# Nanobody variants against an Allomuricauda four helix bundle protein

Target, a four helix bundle protein from Allomuricauda: MEKGFEQIISWKKSRELNKEVYVLTERALFSKDFALRDQMRRASISISSNIAEGYGRKTKKEFIYFLNVAQASCYEVKSQLYLALDINYLDKVEFEKVYGICDEISKTIYGLIKHLENKT

Starting nanobody, numbered sequentially along the chain: EVQLVESGGGVVQPGGSLRLSCAASGSTFIIYFSAWYRQAPGKQRELVALIFRSGKINSADSVKGRFTISRVNAKDTVYLQMNSLRPEDTALYYCYMFVRRGGKDAGYWGQGTLVTVSS

Co-folded model of the target and the binder:
């Protein structure tokens, strides 16, 4: 994986997020709330999938479109982490770890979008 | 502070219908998503359905085709239409809303409304 979407920082981070979300959602109480577990996993996977798909498109405009979809999925994960914390599926330490990864991805996507918007 | 008030619970026969509502009150806020949770006696609380600000919906497999979550943005109200009710749907139903207010993001819970399905 030398060139292509695998080199995109937000994609690399989203791969890490997917692993962490899987681990988190297999814990005791969280694993038994199938609907929230499955929704959070789908939202997390959507981040990496949309970054990769956007990269494979022909135009910067198309790439930006898929990056915005990935950005929306970041917010879905972040907001669902708050719900999981509120219902005691995870503690504050676990919350801040995974939230931090997701927040970093979101900021990196924003930076990439701004970079692409400033190119001819 | 945001306060959530649920209503619409009650006793109903199997196969019947109920419509739960949850109204948010307080100063200006943005609702990012709303959810209904339920907890039967001796059971873990579980997600029934959620709806994002975008209109995207997710529902538990056990209620798909029978329960529909919806919202009315102008009234800051979320609904759960429950059709074809079964005894196993008996539970205390809780509303949850994740909101932004005054630059802060936070989740809020209602007090719960009891649904009993029995003959």
């Amino acid at each position: 994986m030398e060139k292509g979407f695998e080199q995109i920082i937000s994609w690399k981070k989203s791969r890490e997020l997917n692993k962490e979300v899987y681990v988190l959602t297999e814990r005791a109480l969280f694993s038994k709330d199938f609907a929230l577990r499955d929704q959070m996993r789908r939202a997390s996977i959507s981040i990496s999938s949309n970054i990769a798909e956007g990269y494979g498109r022909k135009t910067k405009k198309e790439f930006i479109y898929f990056l915005n979809v990935a950005q929306a999925s970041c917010y879905e994960v972040k907001s669902q982490l708050y719900l999981a914390l509120d219902i005691n599926y995870l503690d504050k330490v676990e919350f801040e770890k995974v939230y931090g990864i997701c927040d970093e991805i979101s900021k990196t996507i924003y930076g990439l979008i701004k970079h692409l918007e400033n190119k001819t | 502070e945001v306060q959530l008030v649920e209503s619409g619970g009650g006793v109903v026969q199997p196969g019947g219908s109920l419509r739960l509502s949850c109204a948010a009150s307080g100063s200006t806020f943005i609702i990012y998503f709303s959810a209904w949770y339920r907890q039967a006696p001796g059971k873990q609380r579980e997600l029934v359905a959620l709806i994002f600000r975008s209109g995207k919906i997710n529902s538990a497999d056990s209620v798909k085709g029978r329960f529909t979550i919806s919202r009315v943005n102008a009234k800051d109200t979320v609904y759960l239409q429950m059709n074809s009710l079964r005894p196993e749907d008996t539970a205390l139903y809780y509303c949850y809303m994740f909101v932004r207010r005054g630059g802060k993001d936070a989740g809020y819970w209602g007090q719960g409304t009891l649904v009993t399905v029995s003959s």

All structures and binding effects here are model predictions, and experiments might show something different.

1. Phe33 to Leu with Gly107 to Pro, binder against the target: a predicted regression from the running best, the starting nanobody. The binder's Phe33, in CDR1, had rested against target Ser79 and Leu83, while Gly107 in CDR3 only grazed target Asp86. The variant could not be placed reliably, so its new contacts were unknown. Leucine offers less flat surface and proline restricts the backbone, and either could have mattered.

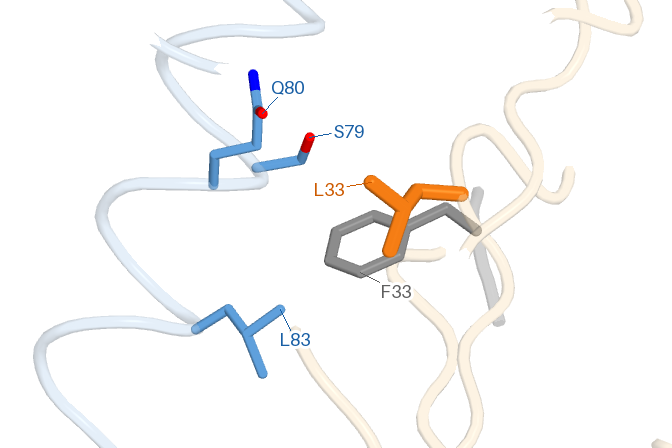
Phe33 to Leu beside target Ser79, Gln80 and Leu83, with the old side chain gray, the new one orange and target residues blue. Each close-up shows one of several predicted models, with close polar atoms joined by dashes; some don't hold up in repeat predictions, and the text doesn't count them.

2. Asn58 to Gln with Tyr96 to Glu was likely, relative to the running best, very detrimental to binding. Asn58 in CDR2 had hydrogen-bonded to the target's Ala35 backbone and Arg42 while touching Gln39. Tyr96 in CDR3 had covered target Leu83 and hydrogen-bonded to Asp86. No dependable complex emerged. Glutamate would put a negative charge near Asp86, a plausible cost, though the swaps were not separated.

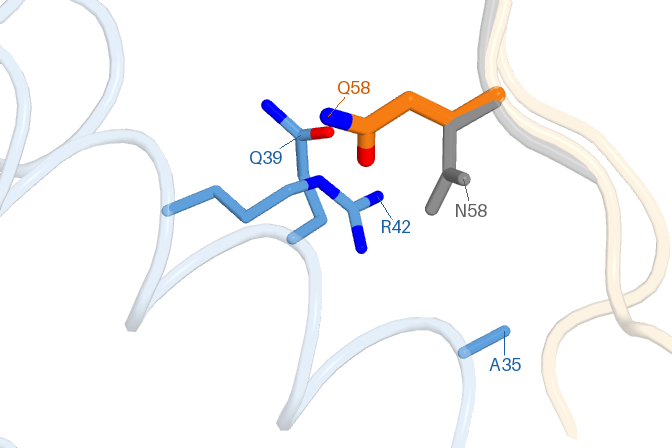
Asn58 to Gln near target Ala35, Gln39 and Arg42, with the variant laid onto the earlier design's pose.

3. The Asn58 to Arg mutant was predicted to bind much less avidly than the running best. This swap alone left the binding position uncertain. The short amide had suited target Ala35, Gln39 and Arg42, whereas arginine is probably too long for the same hydrogen bonds and would bring a positive charge toward Arg42.

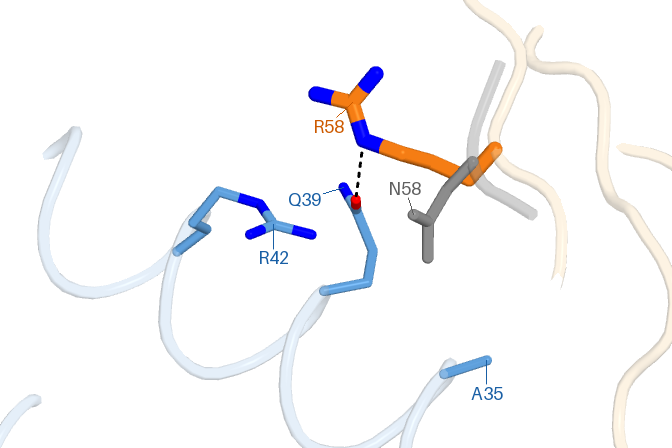
Asn58 to Arg near target Ala35, Gln39 and Arg42.

4. Phe33 to Ser, Asn58 to Gln and Gly107 to Ile, binder against the target: a large predicted regression from the running best, with no trustworthy placement. Serine gave up the ring that had covered target Ser79 and Leu83, glutamine lengthened the amide beside Gln39 and Arg42, and isoleucine added bulk near Asp86. The loss could not be assigned to any one swap.

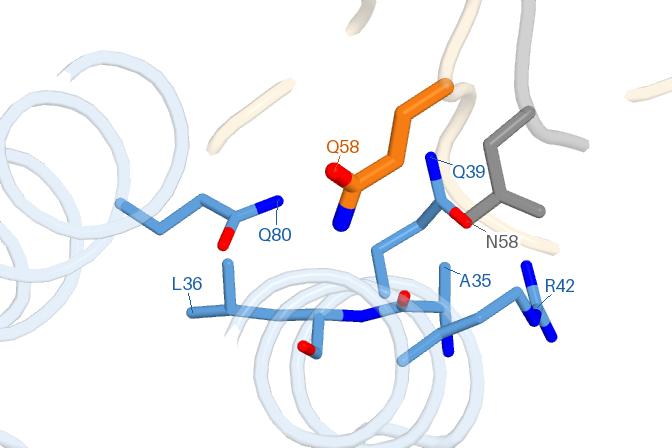
Asn58 to Gln among target Ala35, Leu36, Gln39, Arg42 and Gln80.

5. Tyr32 to Pro with Phe52 to Ser was likely, relative to the running best, strongly detrimental to binding. Tyr32 in CDR1 had no lasting contact with the target, but the ring of Phe52 in CDR2 had lain against target Glu76 and Gln80. The variant found no settled position. Serine could hardly supply that surface, and proline may also have distorted CDR1.

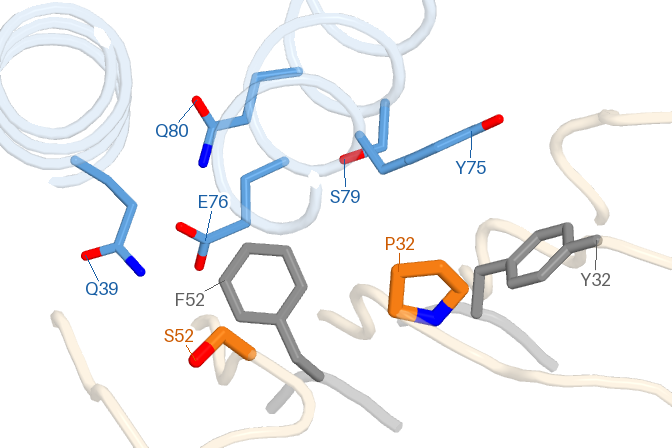
Phe52 to Ser and Tyr32 to Pro, with target Gln39, Tyr75, Glu76, Ser79 and Gln80.

6. The mutant combining Tyr32 to Ile, Asn58 to Leu and Tyr96 to Ile was expected to bind far less avidly than the running best. Its contacts could not be established. The aliphatic side chains at 58 and 96 cannot make the earlier hydrogen bonds to target Ala35, Arg42 and Asp86, which suggested that hydrophobic surface alone was not enough there.

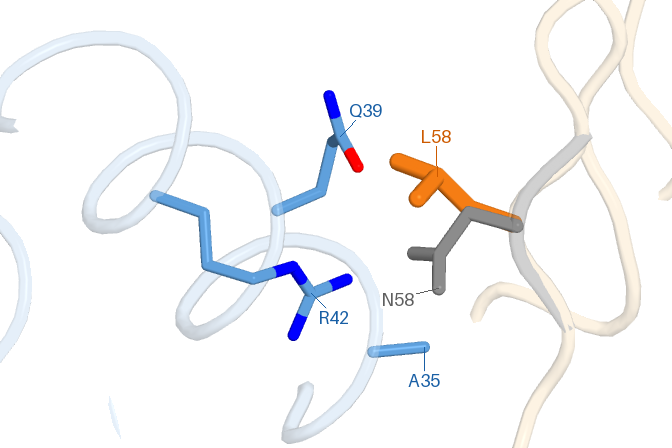
Asn58 to Leu near target Ala35, Gln39 and Arg42, with the variant laid onto the earlier design's pose.

7. Lys56 to Gln, Ser59 to Ala and Phe98 to Val, binder against the target: a steep predicted regression from the running best. In CDR2, Lys56 had formed a salt bridge with target Glu76, and Ser59 had brushed Ala35. Phe98 in CDR3 had sat against target Ser79 and Tyr82. The modelled complex was unreliable. Losing the charge, or valine's short reach, could each have contributed.

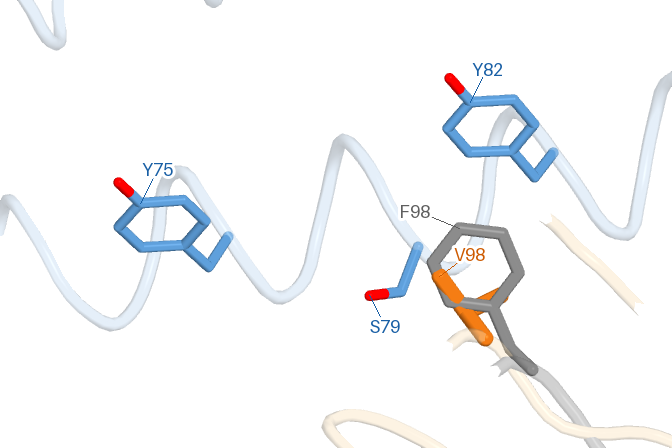
Phe98 to Val near target Tyr75, Ser79 and Tyr82.

8. Gly107 to Pro was likely, relative to the running best, detrimental to binding, and it left the binder's placement in doubt. Glycine's faint contact with target Asp86 hardly explained this, so CDR3 may have needed a backbone shape that proline disallows. This swap could by itself account for variant 1, leaving the effect of leucine at 33 open.

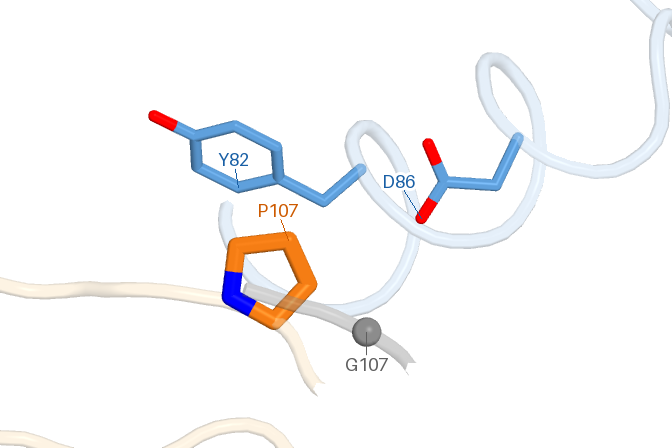
Gly107 to Pro near target Tyr82 and Asp86.

9. The Phe52 to Trp mutant was predicted to bind much less avidly than the running best. Tryptophan kept an aromatic side chain where phenylalanine had met target Glu76 and Gln80, yet no convincing complex formed. The larger double ring probably did not fit the space against the helix.

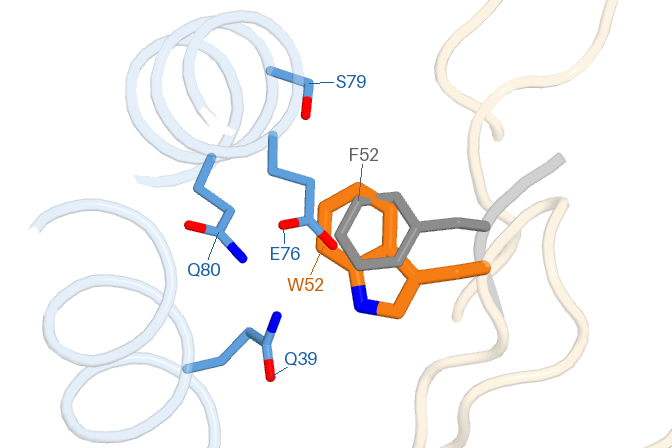
Phe52 to Trp near target Gln39, Glu76, Ser79 and Gln80.

10. Phe52 to Leu, binder against the target: a large predicted regression from the running best, again without a reliable position. Leucine is hydrophobic but lacks the flat face that had lain along target Glu76 and Gln80. Taken with the tryptophan and serine variants, this suggested that the site needed both the size and the shape of phenylalanine.

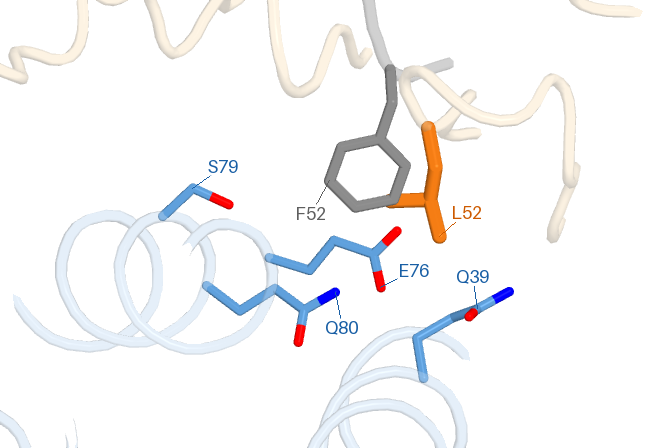
Phe52 to Leu near target Gln39, Glu76, Ser79 and Gln80.

11. Phe33 to Ile with Tyr96 to Arg was likely, relative to the running best, highly detrimental to binding. Both rings had touched target Leu83, and the variant's own contacts were unresolved. Arginine could in principle pair with target Asp86, but any such gain apparently did not make up for losing the two rings.

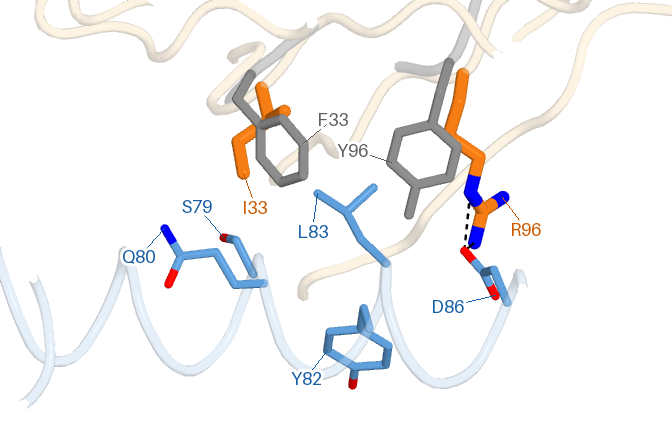
Phe33 to Ile and Tyr96 to Arg, with target Ser79, Gln80, Tyr82, Leu83 and Asp86.

12. The Tyr96 to His mutant was expected to bind far less avidly than the running best, and it could not be positioned with any certainty. Histidine is aromatic and can hydrogen-bond, but it is shorter and more polar. It probably could not both cover target Leu83 and reach Asp86 as tyrosine had.

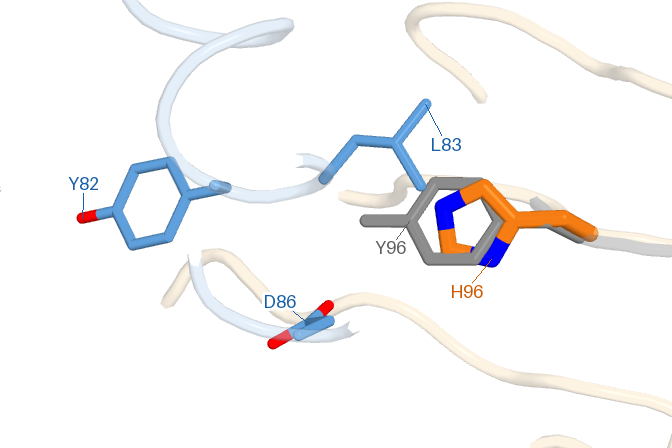
Tyr96 to His near target Tyr82, Leu83 and Asp86, with the variant laid onto the earlier design's pose.

13. Lys56 to Arg with Tyr96 to Phe, binder against the target: a large predicted regression from the running best. Both swaps were conservative, yet the binding position became uncertain. Arginine kept the charge that had paired with target Glu76, while phenylalanine lacked the hydroxyl that had bonded to Asp86. The missing hydroxyl fitted the other results at 96, though arginine's different shape could also have mattered.

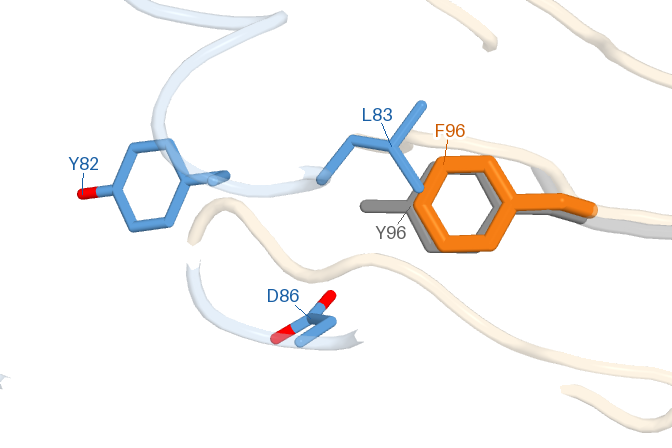
Tyr96 to Phe near target Tyr82, Leu83 and Asp86, with the variant laid onto the earlier design's pose.

14. The combination of Tyr32 to Thr, Leu50 to Arg and Phe98 to Tyr was likely, relative to the running best, very detrimental to binding. Of these, only Phe98 had consistently touched the target, at Ser79 and Tyr82. No firm placement was obtained. The added hydroxyl may have crowded that spot, or the new charge at 50 in CDR2 may have disturbed neighboring binder residues.

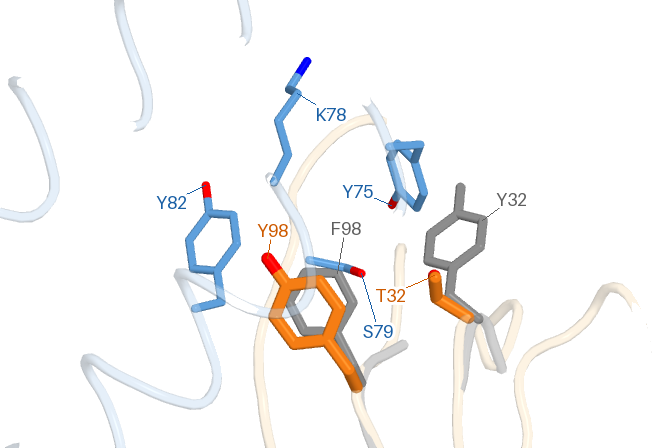
Phe98 to Tyr and Tyr32 to Thr near target Tyr75, Lys78, Ser79 and Tyr82, with the variant laid onto the earlier design's pose.

15. The Tyr32 to His mutant was predicted to bind more avidly than the running best, and it replaced the starting design. Where tyrosine had made no lasting contact, histidine lay against target Tyr75 and hydrogen-bonded to it. A compact ring with polar nitrogens can do both, which plausibly extended the interface along this helix.

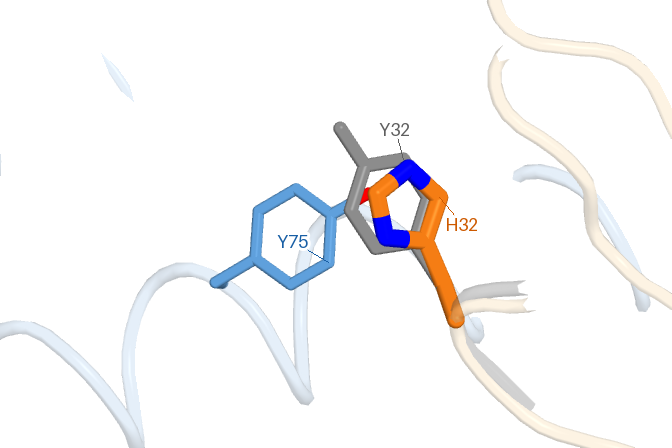
Tyr32 to His beside target Tyr75.

16. Ser59 to Ile with Asp105 to Glu, binder against the target: a predicted improvement on the running best, and both swaps were carried forward. Asp105 in CDR3 had only skimmed target Tyr75, whereas glutamate, one carbon longer, leaned on it and formed a hydrogen bond. Ile59 lost serine's marginal contact with target Ala35. The contacts pointed to Glu105, but neither swap was tried alone.

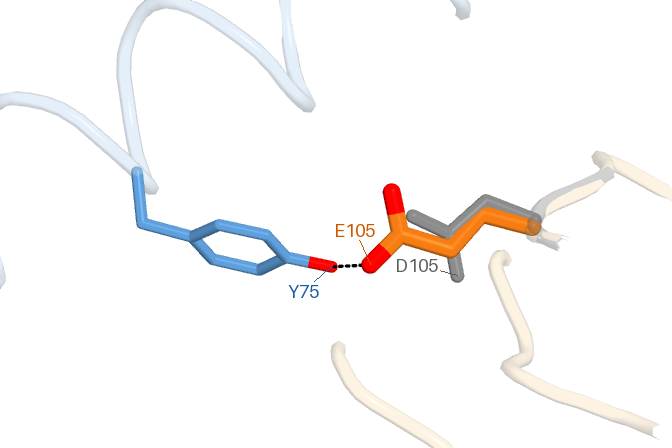
Asp105 to Glu beside target Tyr75.

17. Phe98 to Leu was likely, relative to the running best, beneficial for binding, and it was kept. Leucine met target Ser79 and Tyr82, just as the ring had. Elsewhere, the binder's Phe52 gained contact with Gln80 and lost it with Gln39, Lys56 settled against Glu76, and Glu105 reached Tyr82. A slightly smaller side chain may have let the surfaces seat more closely, while keeping reach that valine would lack.

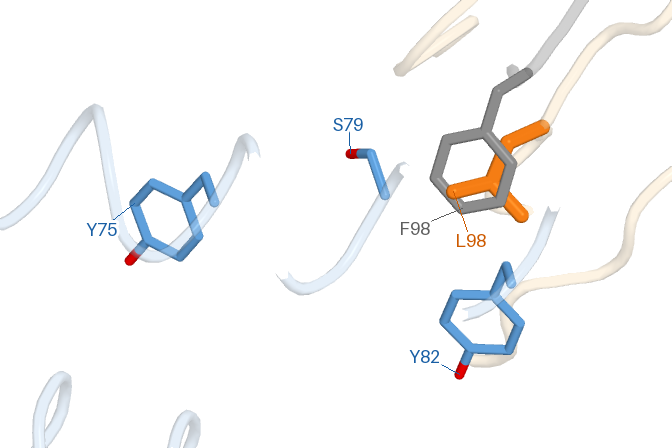
Phe98 to Leu near target Tyr75, Ser79 and Tyr82.

18. The mutant combining Phe33 to Glu, Tyr96 to Pro and Leu98 to Val was expected to bind much less avidly than the running best. Phe33 had covered target Ser79, Gln80 and Leu83, Tyr96 had engaged Leu83 and Asp86, and Leu98 had met Ser79 and Tyr82. No credible complex remained. Together the swaps probably stripped much of the hydrophobic center, as well as the hydrogen bond to Asp86.

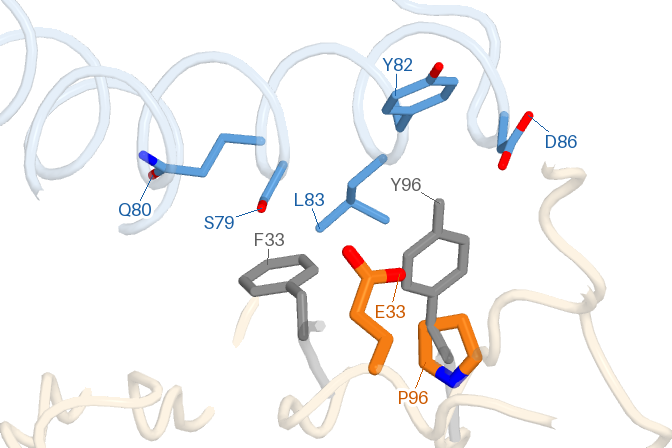
Phe33 to Glu and Tyr96 to Pro near target Ser79, Gln80, Tyr82, Leu83 and Asp86, with the variant laid onto the earlier design's pose.

19. Ile59 to Ser, Arg100 to Phe and Ala106 to Ser, binder against the target: a predicted improvement on the running best, and all were kept. Position 59 thus returned to its original residue, while the other swaps lay in CDR3. None of these positions held a steady target contact before or after, although the binder's Phe52 regained target Gln39. The contacts did not explain the gain.

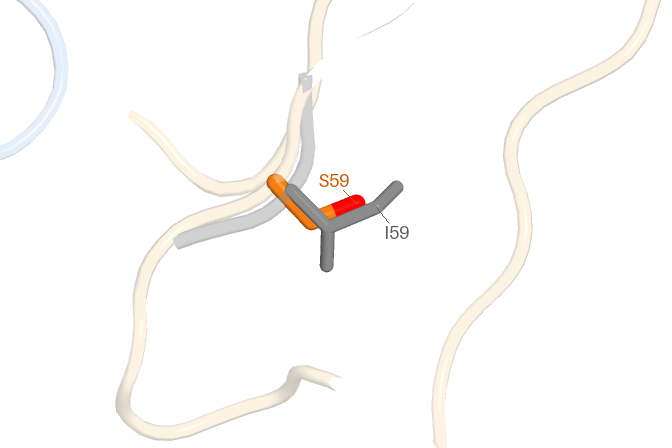
Ile59 to Ser, with no target residue close enough to be drawn.

Variant 19 was the overall best, with a confidently modelled interface and far better predicted binding than the start. It carried Tyr32 to His, Phe98 to Leu, Arg100 to Phe, Asp105 to Glu and Ala106 to Ser.

Final nanobody: EVQLVESGGGVVQPGGSLRLSCAASGSTFIIHFSAWYRQAPGKQRELVALIFRSGKINSADSVKGRFTISRVNAKDTVYLQMNSLRPEDTALYYCYMLVFRGGKESGYWGQGTLVTVSS

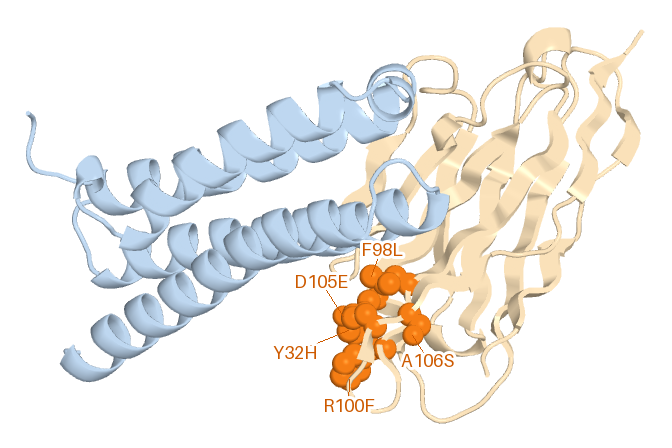
The final complex, with the target pale blue, the binder pale orange and the side chains that differ from the start as orange spheres.

The predictions favored a hydrophobic center over target Ser79, Tyr82, Leu83 and Ile87, supplied by the binder's Phe33, Tyr96 and Leu98 and by framework Tyr37 and Trp109. Position 96 did best as tyrosine, which both covered Leu83 and hydrogen-bonded to Asp86. Position 98 preferred leucine to phenylalanine, while 52 preferred phenylalanine against target Gln39, Glu76 and Gln80. Among the framework residues, none of which was varied, Tyr37 and the Leu47 backbone also bonded to target Asp33, and Gln44 to the Leu29 backbone.

Around that center, the predictions favored a short amide at binder position 58 for target Gln39, and lysine at 56 for Glu76, although Lys56 and Phe33 were only changed alongside other residues. His32 and Glu105 each arrived with a predicted gain and a hydrogen bond to target Tyr75. Neither bond was among the final design's main contacts, where Glu105 lay against Tyr82.

The clearest things to avoid, on these predictions, were tryptophan or leucine at binder position 52, arginine at 58, histidine at 96 and proline at 107. Every variant that replaced Phe33, Phe52, Lys56, Asn58 or Tyr96 fared worse, so the favored course was to keep those and adjust the residues around them.